Mutating a minibinder against a bacterial DUF2442 protein

The target is a bacterial DUF2442 domain-containing protein, or possibly one domain of it.

Target sequence: MVKITHLEVLEPFQLHLVFDDGVEKIIDGTQFIGEDSFTKPLADPLYFKQVQIYKNGRGIYWSNDYDICPDNLRYYIHAIETRSLQTTQVA

Starting minibinder: GPSGESEEELVERLKEVGEEFKEGYEKMKKEIEENPEKLPEEDDEIWDFIFKYAPPNPNMSLQRLFKRLYEKIKKKVEEQ

This is the structural model for those sequences.
Amino acid sequence: MVKITHLEVLEPFQLHLVFDDGVEKIIDGTQFIGEDSFTKPLADPLYFKQVQIYKNGRGIYWSNDYDICPDNLRYYIHAIETRSLQTTQVA
Amino acid sequence: GPSGESEEELVERLKEVGEEFKEGYEKMKKEIEENPEKLPEEDDEIWDFIFKYAPPNPNMSLQRLFKRLYEKIKKKVEEQ
Repeated sequence: MVKITHLEVLEPFQLHLVFDDGVEKIIDGTQFIGEDSFTKPLADPLYFKQVQIYKNGRGIYWSNDYDICPDNLRYYIHAIETRSLQTTQVA
Repeated sequence: GPSGESEEELVERLKEVGEEFKEGYEKMKKEIEENPEKLPEEDDEIWDFIFKYAPPNPNMSLQRLFKRLYEKIKKKVEEQ
């Protein structure tokens, strides 16, 4: 399992993440907003920005116990932008 | 920190989001009850154990709820 080393909320609903393999992603967090008790509160930008990293880097979570594991964020969730420190593509 | 919710209350929260989460919980509970001596003791190993039972869902892992369930089940087995 990859670990998260940095998290910042950009705009009301964007997640800027850095992983321990050197990959950096910006993810559109509106895709997590749903109708259940775990995901419905995310529609409030003041609540959304309260997201935290687990101490061990094993995910991001909100106070109602909604969480997303690092492998989902790294490999399965589509990013607005992805950068790698060790792999530079010609812009 | 320790959860105040019972195992049954945590299960009801899992069922809200789908049967695949309930199935993962049932498999984890069976493994704990049948092989308590094989349970991991180190925190990183506990998380790796829990991850095996959390279903593949790209937008939701609920690993925290699964860890709370793990702790509740393990405590009950240790008290027997």

Every structure and every effect on binding described here is computed, and none is measured.

1. We begin with L62K, taking the starting design as the incumbent. Binder L62, a loop residue, rests against target F38, and its backbone hydrogen-bonds to target D67. The mutant shows a large predicted loss. It cannot be placed reliably on the target, probably because a charged lysine is a poor substitute for leucine beside an aromatic ring.

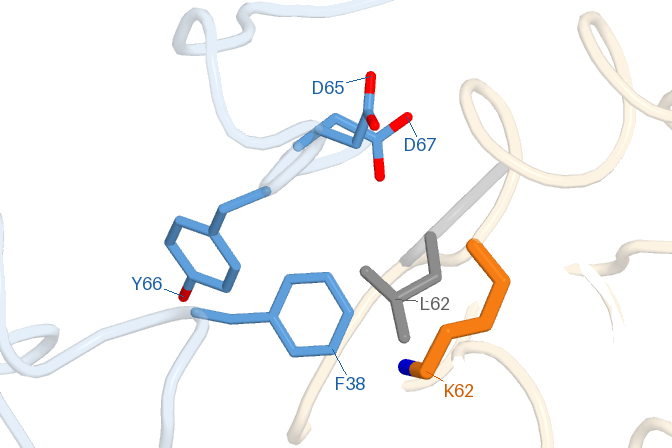
Binder mutation L62K near target F38, D65, Y66 and D67, with the old side chain gray, the new one orange and target residues blue. These views use one predicted model apiece and draw its polar contacts as dashes; a bond that most other predictions lack is treated as absent in the text.

2. Next is R13Q, in the binder's first helix. The arginine leans on target F38, hydrogen-bonds to the backbone of target N64 and forms a salt bridge with target D65. This mutant is far inferior by the score. No trustworthy complex emerges. Glutamine is shorter and neutral, so it may give up those interactions without offering F38 much in return.

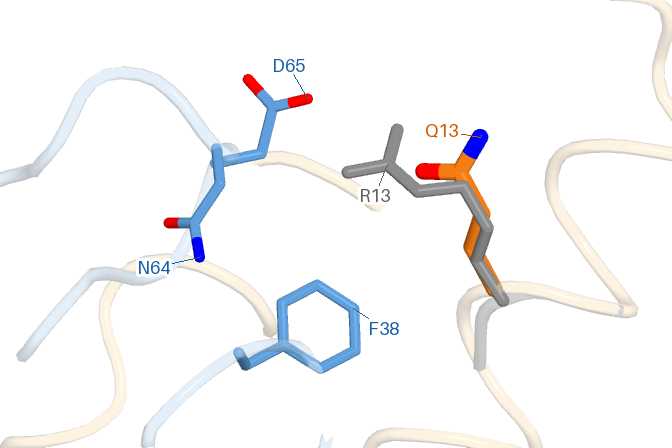
R13Q laid onto the earlier pose, with target F38, N64 and D65.

3. L65F alters the binder's fourth helix, where the leucine lies against target F38 and D65. The result is a much poorer predicted binder. Its position on the target is uncertain. Phenylalanine is hydrophobic too, so the likely trouble is fitting a larger, rigid ring into space that suits leucine.

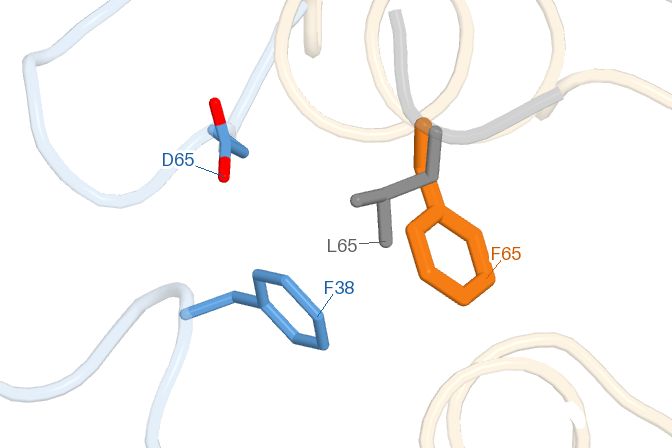
L65F laid onto the earlier pose, with target F38 and D65.

4. Back in the first helix, V17Q replaces a valine that also touches target F38. In silico, the mutant underperforms badly. It finds no dependable binding mode. A longer, polar side chain plausibly disturbs the nonpolar cluster that the binder gathers around F38.

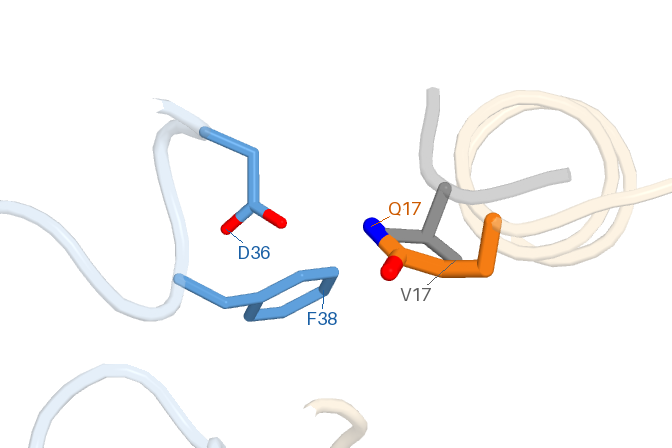
V17Q beside target D36 and F38.

5. F51M takes us to the binder's third helix, where the phenylalanine contacts target M1 and C69. We get a predicted gain, and the mutant becomes the incumbent. Methionine keeps both partners, while binder Q63 now nestles against target D67 and C69. A slimmer, more flexible side chain may let this part of the interface settle closer.

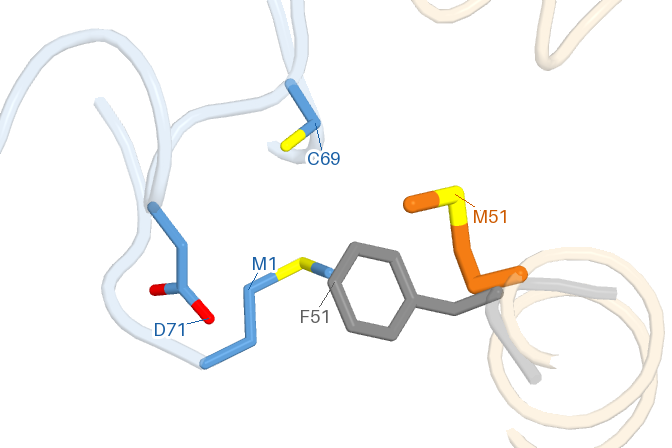
F51M with target M1, C69 and D71.

6. With M51 in place, we try L65D. In this incumbent, binder L65 sits against target F38. By the score, the mutant is greatly inferior. The complex is too uncertain to read, but aspartate would remove nonpolar surface and bring a negative charge near target D65. Taken with L65F, this suggests that both shape and hydrophobicity matter here.

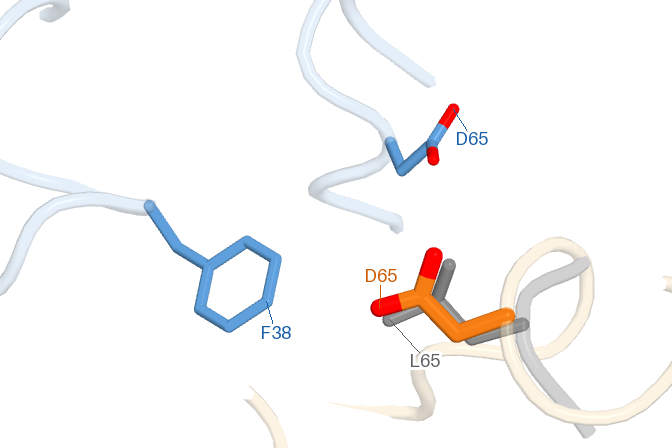
L65D next to target F38 and D65.

7. S61G removes a side chain from the binder's loop. The serine pairs backbone to backbone with target D67, touches target I68 and hydrogen-bonds to the backbone of target C69. The predicted loss is large. Glycine retains only the D67 pairing. Binder R68 picks up contact with target D65, but binder Q63 loses its hydrogen bond to the backbone of target R58. Serine probably both anchors the loop and keeps it less flexible than glycine does.

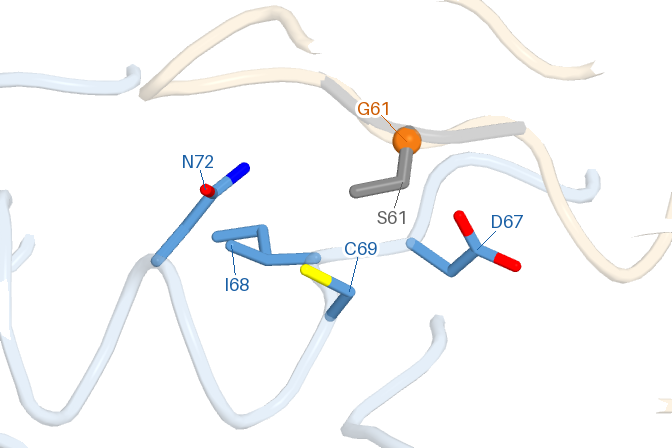
S61G among target D67, I68, C69 and N72.

8. M51E changes the binder methionine that contacts target M1 and C69. This mutant outperforms the incumbent in silico and takes its place. Glutamate gives up C69, stays against M1 and forms a salt bridge with target R58; elsewhere, binder V17 gains contact with target D36. The new charge pair is the likely benefit. Like methionine, glutamate is flexible, and it can also complement the nearby arginine.

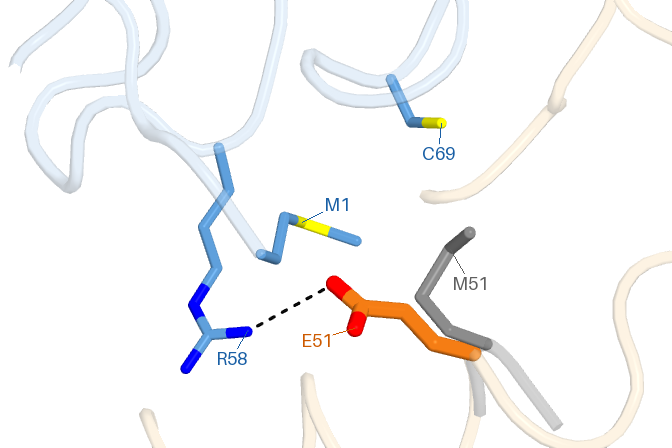
M51E with target M1, R58 and C69.

9. Now comes Q63H, at the start of the binder's fourth helix. The glutamine hydrogen-bonds to the backbone of target R58 and lies against target D67 and C69, while its own backbone bonds to D67. The mutant is a better predicted binder, so H63 joins E51 in the incumbent. Histidine keeps the backbone bond and the C69 contact but drops the others. A compact polar ring may fit well here, though the contacts do not explain the gain.

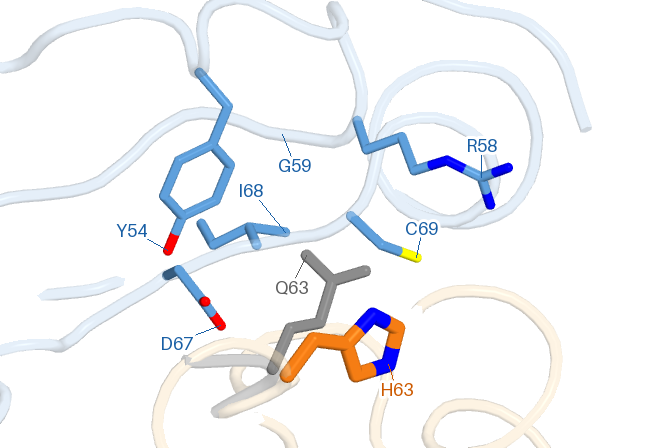
Q63H surrounded by target Y54, R58, D67 and C69.

10. L62D returns to the binder's loop, where the leucine now touches target F38 and Y66 and still bonds through its backbone to target D67. The mutant underperforms by a wide margin in silico. No convincing docking is found. Since both charges fare badly here, the aromatic neighbors probably call for a nonpolar side chain.

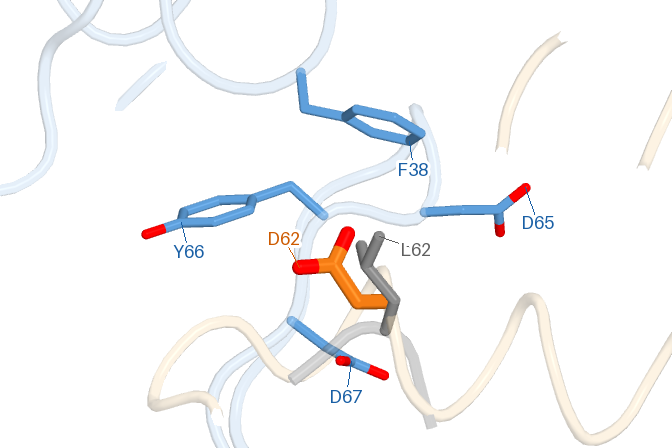
L62D laid onto the earlier pose, with target F38, D65, Y66 and D67.

11. E16S shortens a residue in the binder's first helix that touches target D36 and S37 and hydrogen-bonds to the side chain and backbone of S37. The score is essentially unchanged, and the incumbent stays. Serine only grazes S37. The lost bonds may be worth little, or their benefit may have been offset by holding glutamate near the acidic D36.

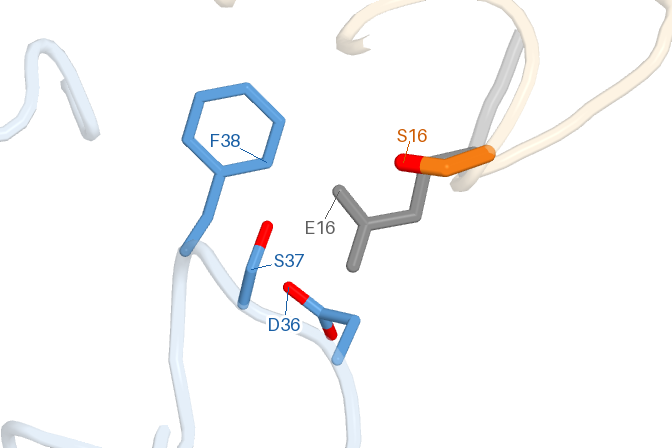
E16S facing target D36, S37 and F38.

12. With R68K, we alter a residue in the binder's fourth helix that forms a salt bridge with target D65. There is no real predicted gain or loss, so arginine remains. Lysine makes the same bridge, as we might expect from another long, positively charged side chain.

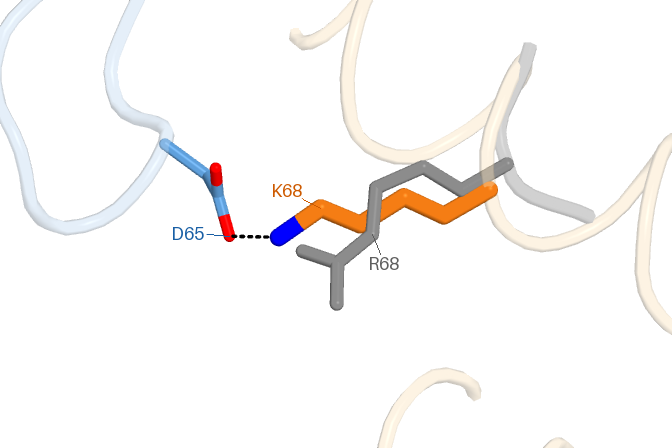
R68K and target D65.

13. R68V puts a small hydrophobic residue in place of that same arginine, the partner of target D65. In silico, the mutant performs about as well as the incumbent, which we keep. Valine makes no lasting contact with the target. Binder R64 also loses its salt bridge to D65, while binder P2 comes to touch that residue. The bridge from position 68 therefore looks dispensable.

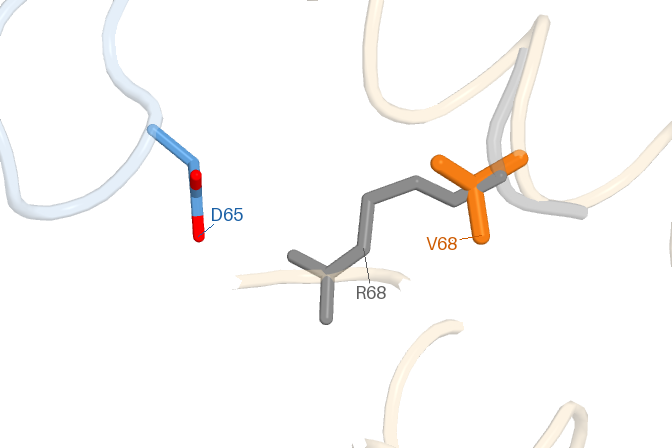
R68V and target D65.

14. N57H changes a binder loop residue whose backbone hydrogen-bonds to target N72. The mutant is a poorer predicted binder. Histidine preserves that bond, so the contacts leave the loss unexplained. Asparagine often supports turns, and it may help to shape this loop.

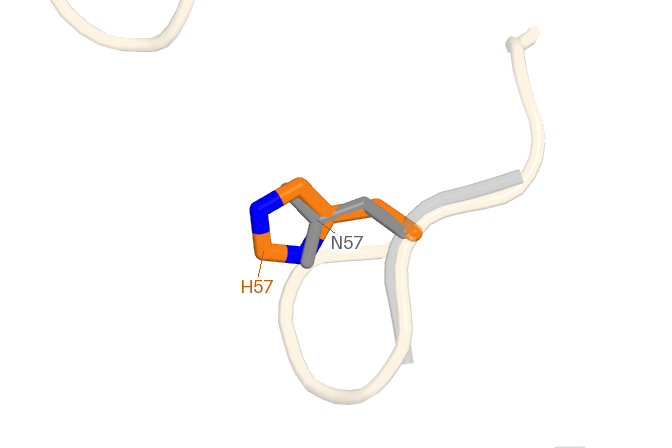
N57H, with no target residue close enough to be drawn.

15. R13H revisits the binder arginine that contacts target F38, the backbone of target N64 and the charge of target D65. By the score, the mutant is level with the incumbent, and we retain arginine. Histidine keeps only F38. Binder L65 loses contact with that ring, and binder E5 no longer sits near the like charge of D65. The salt bridge thus seems optional in this design. Histidine's ring may suit F38 better than glutamine does, although R13Q was made in the starting design, which limits the comparison.

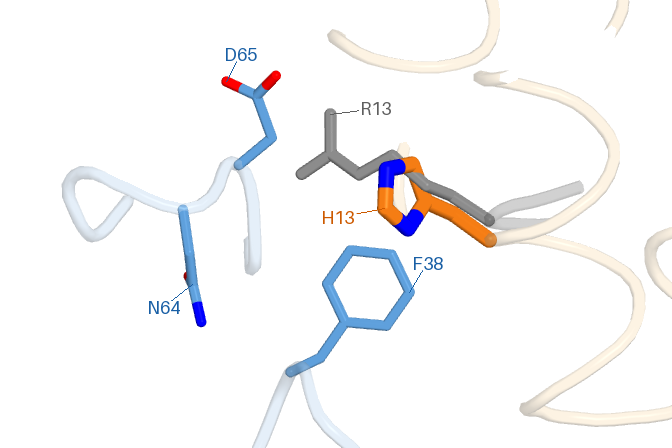
R13H with target F38, N64 and D65.

16. H63L replaces the binder histidine that rests on target C69 and bonds through its backbone to target D67. We see a large predicted loss. The mutant has no reliable placement on the target. Glutamine and histidine both have polar groups, and a branched, purely nonpolar side chain may sit badly near the charged target R58 and D67.

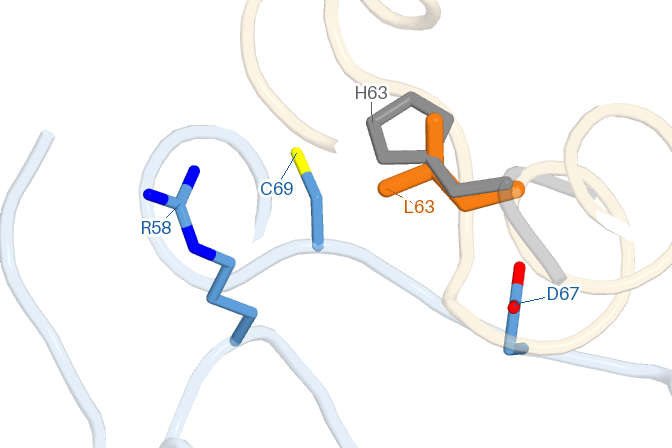
H63L laid onto the earlier pose, with target R58, D67 and C69.

17. R68N swaps the binder arginine that bridges to target D65 for a short, neutral amide. The mutant is neither a better nor a poorer predicted binder, and the incumbent stands. Asparagine makes only glancing contact with D65. Together with lysine and valine, it suggests that this position contributes little.

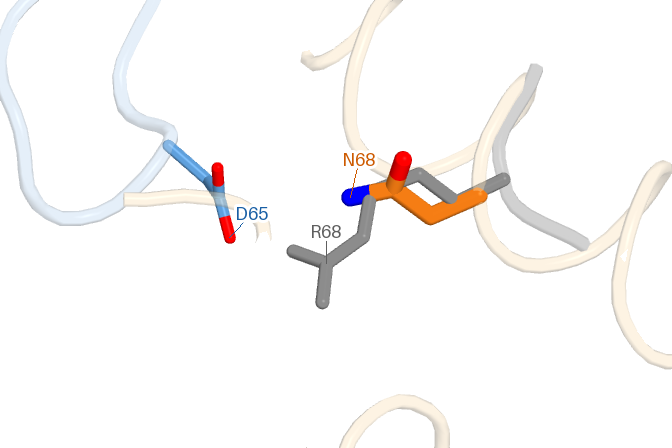
R68N and target D65.

18. R13E reverses the charge of the binder residue that meets target F38, N64 and D65. The mutant is inferior by the score. Glutamate keeps none of the old interactions and places its negative charge near D65. Binder E16 also loses its close fit against target D36 and S37 and its bond to the S37 backbone. Repulsion and lost F38 contact probably contribute, but charge cannot be the whole story, since neutral glutamine caused a larger drop in the starting design.

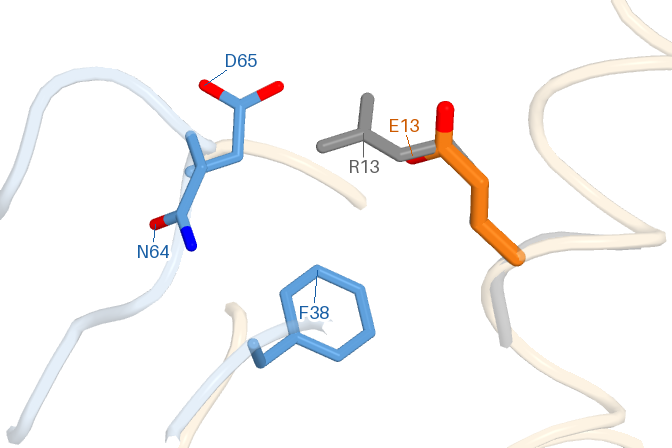
R13E with target F38, N64 and D65.

The best design overall is the mutant from trial 9, which carries F51E, reached by way of methionine, and Q63H. It is a far better predicted binder than the starting design, and its interface is modelled with confidence.

Final sequence: GPSGESEEELVERLKEVGEEFKEGYEKMKKEIEENPEKLPEEDDEIWDFIEKYAPPNPNMSLHRLFKRLYEKIKKKVEEQ

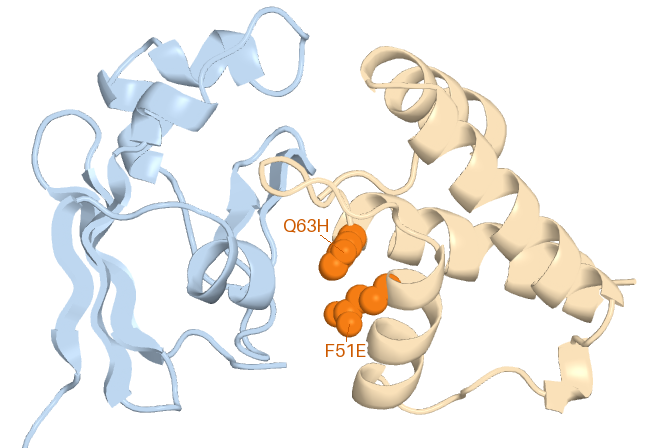
The final complex, with the target pale blue, the binder pale orange and the side chains that differ from the start as orange spheres.

So what does this target want? The predictions favor a nonpolar cluster around target F38, with valine at binder position 17 and leucines at 62 and 65. Avoid glutamine at 17, either charge at 62, and aspartate or a bulky ring at 65. Binder position 13 borders the same patch and accepts arginine or histidine, whereas glutamine and glutamate bring predicted losses.

They also favor keeping the binder's loop and the start of its fourth helix along the target strand at Y66 and D67, where binder residues 59 and 61 through 64 make backbone hydrogen bonds. This stretch does best with serine rather than glycine at 61, asparagine rather than histidine at 57, and a polar side chain at 63, preferably histidine and not leucine.

Around target R58, the predictions favor negative charge: binder E51 joins D44 and D48 in salt bridges to it, although those two aspartates are never varied. Binder positions 16 and 68 tolerate the substitutions tried, despite their hydrogen bonds and salt bridge. The priorities are to preserve the F38 cluster and the backbone pairing, and to offer target R58 an acidic partner.